The starting design is a 117-residue nanobody, and it has no settled place on its target, the YlqD protein from Halalkalibacter: modelling finds no convincing way for the two to fit together. All structures and binding effects described here are computed, not measured.

The target sequence, which may be a single domain of the protein: MKVIRSITVKYIVTEQKKAEIIAQFEQNLLQTKREIEQLTFQLHKALHDAAEHQHYRIKERFQKDLTIREDKLKNIAFQINQAESLTIGMEIEGEKVDSILEVEIGQPWSNLNQPAEIIVKDGIIQEIREGR

The starting nanobody: QVQLQESGGGLVQPGGSLRLSCAASGSTSGIFTMGWYRQAPGKQRELVAAIINGGNTIYADSVKGRFTISRDNAKNTVYLQMNSLKPEDTAVYYCTATNLLTQNQYWGQGTQVTVSS

Computed backbone of the complex, before any changes:
Amino acid sequence: MKVIRSITVKYIVTEQKKAEIIAQFEQNLLQTKREIEQLTFQLHKALHDAAEHQHYRIKERFQKDLTIREDKLKNIAFQINQAESLTIGMEIEGEKVDSILEVEIGQPWSNLNQPAEIIVKDGIIQEIREGR
Amino acid sequence: QVQLQESGGGLVQPGGSLRLSCAASGSTSGIFTMGWYRQAPGKQRELVAAIINGGNTIYADSVKGRFTISRDNAKNTVYLQMNSLKPEDTAVYYCTATNLLTQNQYWGQGTQVTVSS
């Protein structure tokens, strides 16, 4: 009889993996900077097209959206700093995946409860830990 | 989704101490870094302290030596021990967590810390 068992995937932090994590945060940073530039241009256009008595309301509308992106920049910078402090060889817990376990009459019940882990290094399965 | 629950804020006299707690619940797989930001009235939100699963810590210069961050990985809970509190430490303190695999960052609702005589 086949039953489903959950397995935890863990990733080894290598120089390559660390660089990939940081590069992704740097792309997010660049995208957020572009959004700020777009909002700033839209704000200046709206102010140019509007009468002066409308300017406070227009600035207020755009300021909320600009503040969100400015806060996002600071958060991304913090995330990059955190990623820089990663220790090579650490295991980062990732997703859980389902596996199929074959069970038969006479087997110990504890076989279903054994924790299992798959350790991945740079895209390659390095180790399978069947638990205990 | 990840939910963050802060506790431990309050009113304290200068020189006093408080201990903040933040528990993470929900889809917490891959949560790697947890930390604290604070925001005083009229000021930008700023980093206070952060800790990673390996135990490495980062502190803002303004709190270094007075605050200590620690983590209970089994409970997905981070603590901030705040000693020698000053009126300048008055702020809303926000817990944050980052999933390095998804790049998602999560925020708590904040807890008020007031240092006043």

Residues are numbered sequentially along each chain, without an antibody numbering scheme. Every replacement is in the nanobody, and each mutant is compared with the parent, the best design up to that point.

True or false: S29Y and F32M in CDR1, with I52V in CDR2, strengthen binding?

Prediction: False; binding is essentially unchanged. The mutant does settle against the target, with Y29 on the target's E93, V52 against its F78 and Q82, and M32 just grazing its L86. These contacts bring no net gain, so the starting design remains the parent.

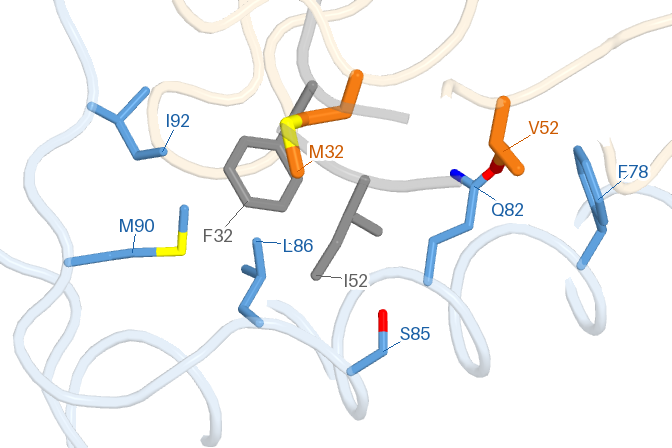
F32M and I52V near the target's F78, Q82 and L86, with old side chains in gray, new ones in orange and target residues in blue. Here and below, any dashes link polar atoms that lie close in one sampled model; some don't hold up in repeat predictions, and the text doesn't count them.

Is Q105L, in CDR3, harmful or helpful to the complex?

Prediction: Neither; roughly neutral. Trading a polar amide for a greasy side chain leaves the nanobody without a defined position, and the replacement is dropped.

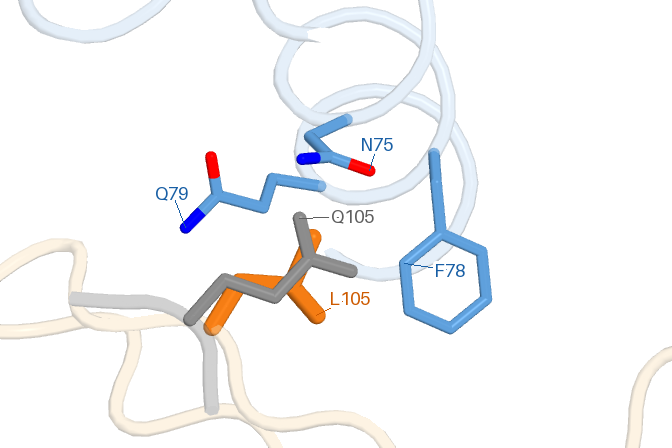
Q105L with the target's N75, F78 and Q79.

What is the expected affinity change for I58Y, in CDR2?

Prediction: None to speak of. Tyrosine offers an aromatic ring and a hydroxyl, but the placement stays uncertain and the parent stands.

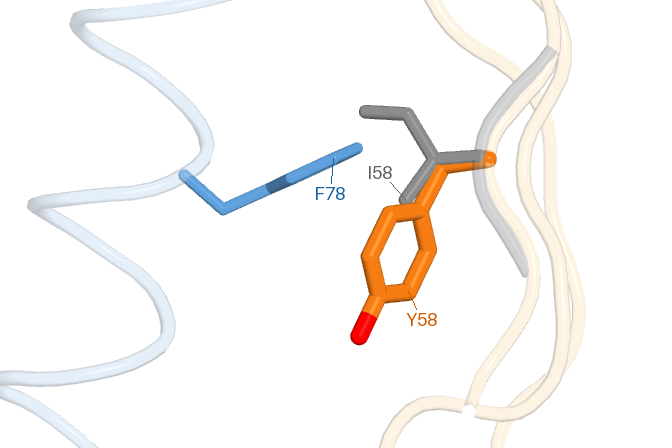
I58Y with the target's F78, the old binder laid onto the new pose.

True or false: T33V in CDR1, with N53L and G54A in CDR2, improves binding?

Prediction: False; binding gets weaker. The trio removes two polar groups and a flexible glycine. Neither design docks reliably, so no contact explains the loss and no single replacement can be blamed.

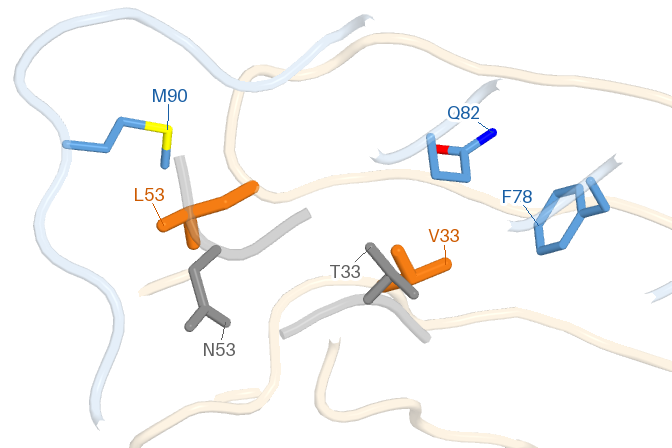
T33V and N53L with the target's F78, Q82 and M90.

Does L100D, in CDR3, harm or help the complex?

Prediction: It harms it. A charged carboxylate is costly to bury where a leucine might fit, though without a trustworthy pose that explanation is only a guess. L100 stays.

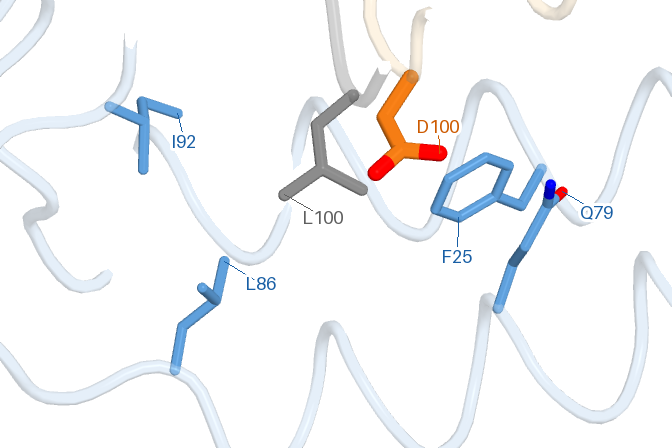
L100D with the target's F25, Q79, L86 and I92.

How is affinity expected to change with T98N, in CDR3?

Prediction: Hardly at all. One small polar side chain replaces another, and the nanobody still finds no definite site.

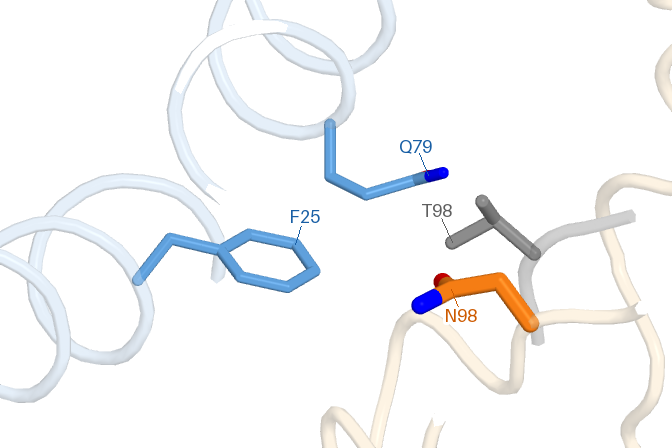
T98N with the target's F25 and Q79.

True or false: G30D, in CDR1, tightens binding?

Prediction: False; binding stays about the same. Adding a negative charge and restricting the backbone does not settle the complex.

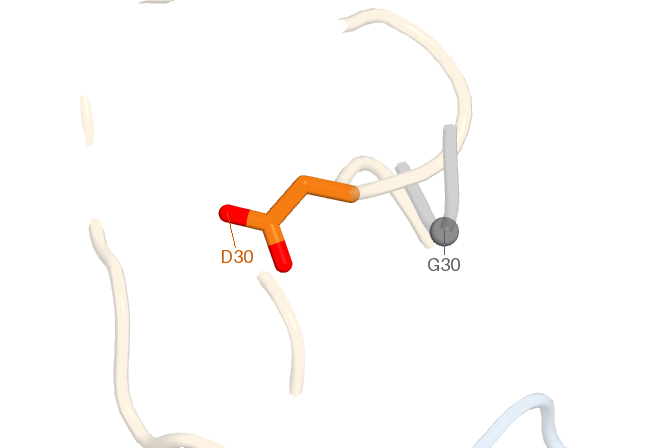
G30D, the old binder laid onto the new pose, with no target residue close enough to draw.

Is L101T, in CDR3, harmful or helpful?

Prediction: Neither. Threonine is smaller and more polar than leucine, but with both designs lacking a clear placement, this says little about what the position needs.

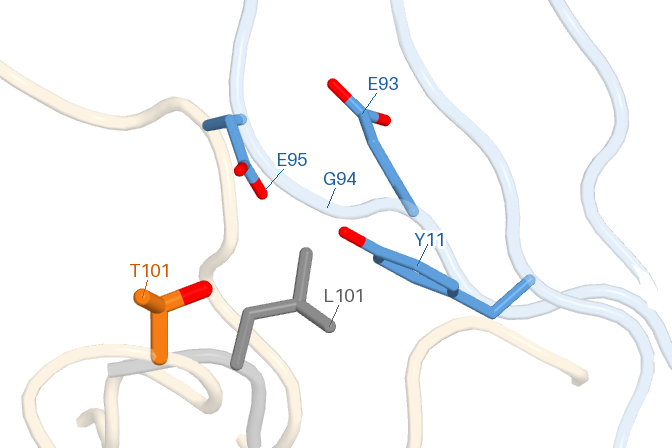
L101T with the target's Y11, E93, G94 and E95.

What affinity change is expected for Q103T, in CDR3?

Prediction: Next to none. Shortening this polar side chain leaves the docking unresolved, and the starting design is still the parent.

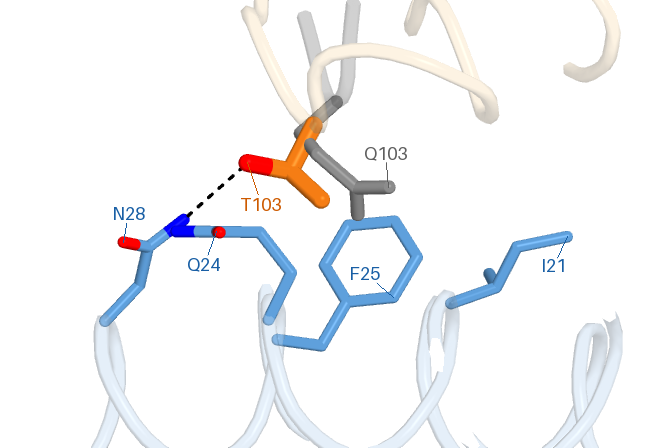
Q103T with the target's I21, Q24, F25 and N28.

True or false: I52S, G54F and T57S, all in CDR2, strengthen binding?

Prediction: True; binding improves greatly. Where the parent has no clear pose, this mutant sits against a target helix. S52 nestles against the target's F78 and Q82 and hydrogen bonds to Q82, F54 rests on the target's S85, and S57 only brushes F78.

The earlier V52 reaches the same two residues but cannot make that side-chain hydrogen bond, so the serine hydroxyl may matter, as may the broad new ring at 54. Nothing isolates their contributions. All three replacements carry forward in the new parent.

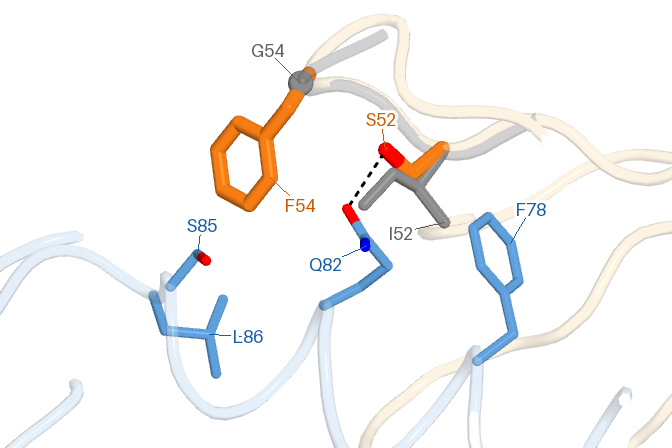
I52S and G54F with the target's F78, Q82, S85 and L86, the old binder laid onto the new pose.

Is S52Y, in CDR2, harmful or helpful to the complex?

Prediction: Very harmful. The parent's S52 fits against the target's F78 and Q82, hydrogen bonding to the latter, whereas with tyrosine the whole placement becomes uncertain. The likely reason is space: tyrosine also has a hydroxyl, but carries it at the far end of a bulky ring. S52 stays.

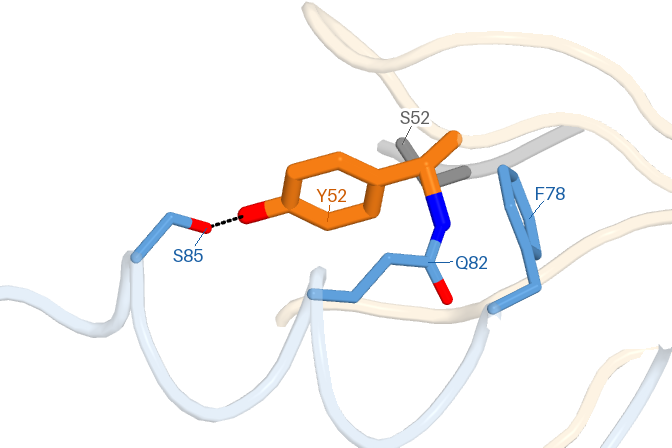
S52Y with the target's F78, Q82 and S85.

What is the expected affinity change for I58Q, in CDR2?

Prediction: An increase. I58 touches the target's K74 and F78, while Q58 keeps only F78. Elsewhere, the nanobody's T98 gains a hydrogen bond to the target's Q79, and its T33 stops packing against that residue. The benefit may come from this small rearrangement, since glutamine adds no contact of its own. This mutant becomes the parent.

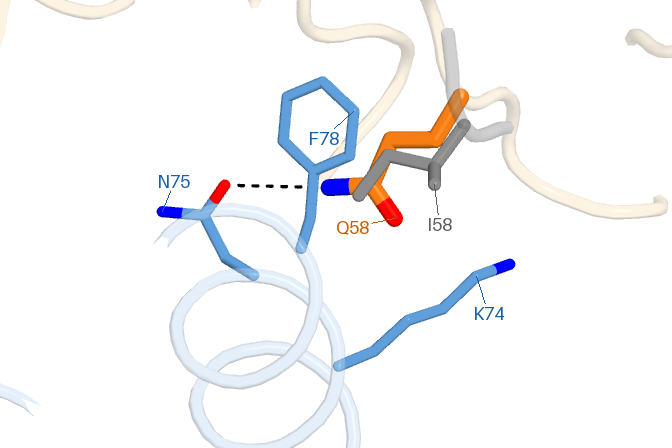
I58Q with the target's K74, N75 and F78.

True or false: F32S, in CDR1, improves binding?

Prediction: False; binding gets much weaker. The F32 ring lies against the target's F25, Q79, Q82 and A83, while serine holds no lasting contact.

The nanobody shifts. Its S29, Q44 and S52 lose their packing on the target's E93, K64 and F78 respectively, and new contacts from its T33 to Q82 and its L100 to Q79 do not compensate. F32 appears to be an anchor, filling a space that serine leaves empty, and it is retained.

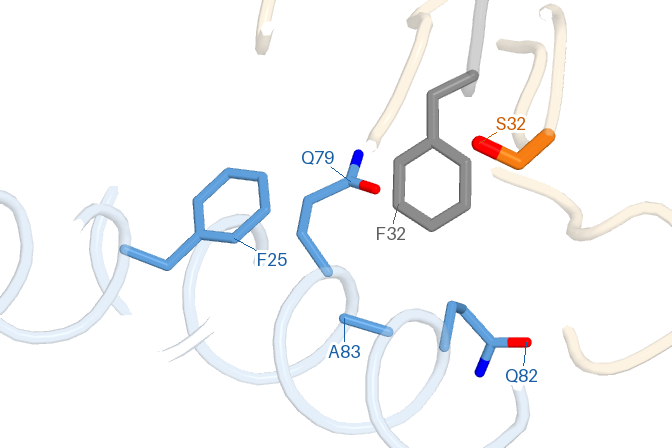
F32S with the target's F25, Q79, Q82 and A83.

Does N99T, in CDR3, harm or help the complex?

Prediction: It helps. Neither asparagine nor threonine makes steady contact with the target, and the one addition is remote, between the nanobody's framework Q44 and the target's T67. A branched threonine might steady the loop, but the contacts do not really explain the gain. T99 joins the parent.

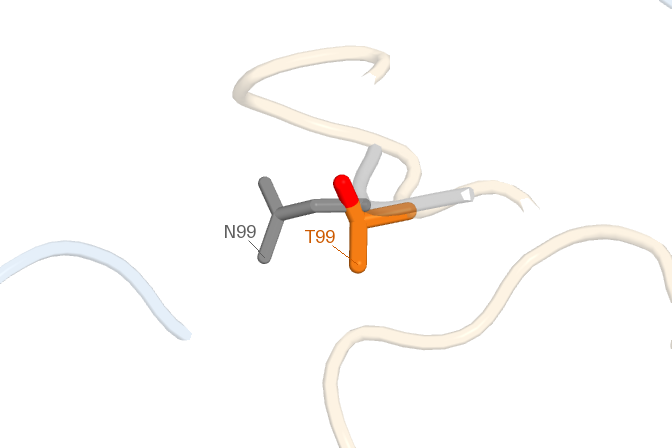
N99T, with no target residue close enough to draw.

How is affinity expected to change with S57I in CDR2, plus T102H and Q103S in CDR3?

Prediction: It falls sharply. In the parent, Q103 packs against the target's Q24 and F25 and hydrogen bonds to N28 and to the backbone of I21 and F25. The shorter S103 keeps only the F25 packing. H102 loses the backbone hydrogen bond that T102 makes to the target's Q24, and I57 loses a faint touch on F78.

The nanobody's F32 also comes away from the target's F25 and Q79, and its Q44 from K64, although its F54 gains packing on M90 and its Q105 a hydrogen bond to N75. Losing the CDR3 polar network is a plausible cause, but the three effects cannot be separated. The parent stands.

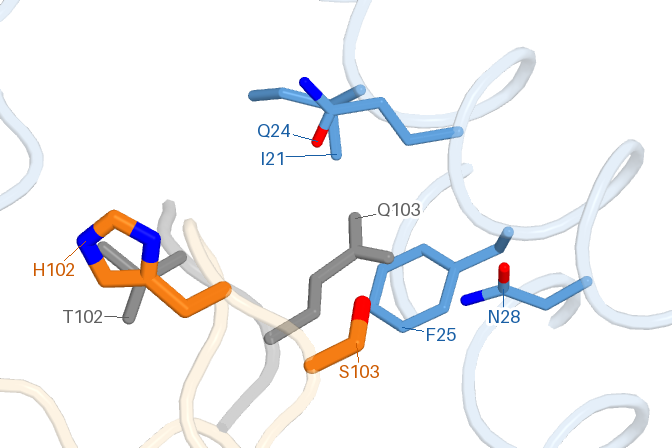
Q103S and T102H with the target's I21, Q24, F25 and N28.

True or false: S29N in CDR1, with F54L and N56Q in CDR2, tightens binding?

Prediction: False; binding weakens. N29 preserves the packing and hydrogen bond that S29 makes with the target's E93. L54 still touches the target's S85 but, unlike phenylalanine, misses L86. Q56 stays against the target's Q82 without the hydrogen bond that N56 makes. The two CDR2 losses are the likelier culprits, and none of the three replacements is kept.

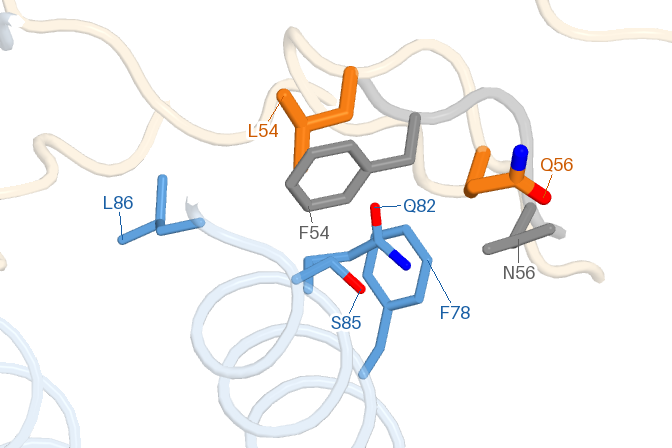
F54L and N56Q with the target's F78, Q82, S85 and L86.

Are N56V and S57F in CDR2, with L101Y in CDR3, harmful or helpful?

Prediction: Strongly harmful. V56 keeps the packing on the target's Q82 but has no polar group to preserve the hydrogen bond. F57 loses serine's light contact with the target's F78. Y101 still meets the target's Y11 but trades leucine's contact with I92 for G94.

The framework loosens too: the nanobody's Q44 leaves the target's K64, and its L47 loses both packing and a backbone hydrogen bond to D71. The larger rings may be nudging the nanobody out of position, though the blame cannot be divided. The parent is unchanged.

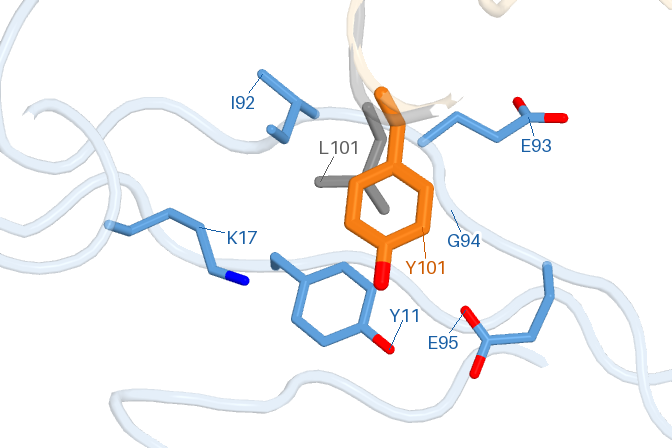
L101Y with the target's Y11, I92, E93 and G94.

The best design carries I52S, G54F, T57S, I58Q and N99T. It has a well-defined modelled interface and is predicted to bind far better than the starting nanobody.

Its sequence: QVQLQESGGGLVQPGGSLRLSCAASGSTSGIFTMGWYRQAPGKQRELVAAISNFGNSQYADSVKGRFTISRDNAKNTVYLQMNSLKPEDTAVYYCTATTLLTQNQYWGQGTQVTVSS

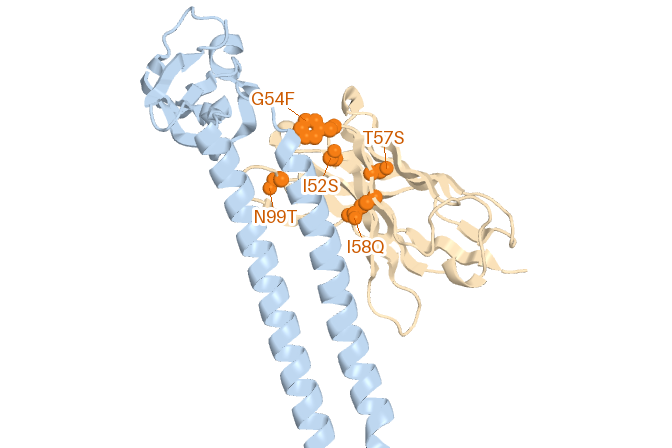
The final complex, with the target in pale blue, the binder in pale orange and side chains that differ from the start as orange spheres.

So what does this target want? The predictions favor a binder that grips the helical face around the target's F78, Q79 and Q82. The clearest requirements, each backed by a single replacement, are a large hydrophobic anchor such as phenylalanine at nanobody position 32 and a small residue at 52, where serine hydrogen bonds to Q82. Glutamine is preferred to isoleucine at 58 and threonine to asparagine at 99, apparently for indirect reasons.

Combined mutants suggest keeping an aromatic ring at 54 to reach the target's L86, asparagine at 56 to bond with Q82, a small residue at 57, and T102 and the long amide of Q103 for the helix bearing Q24 and N28. In the modelled complex, the nanobody's L100 and L101 cover a hydrophobic patch formed by the target's Y11, I21, L86 and I92. Its T33 and T98 hydrogen bond to Q79, its S29 to E93, and its framework G42, Q44 and L47 extend the grip from K64 to D71.

The predictions argue against bulk at 52, a tiny side chain at 32 and a negative charge at 100, and against combinations that give up the hydrogen bonds at 56, 102 and 103.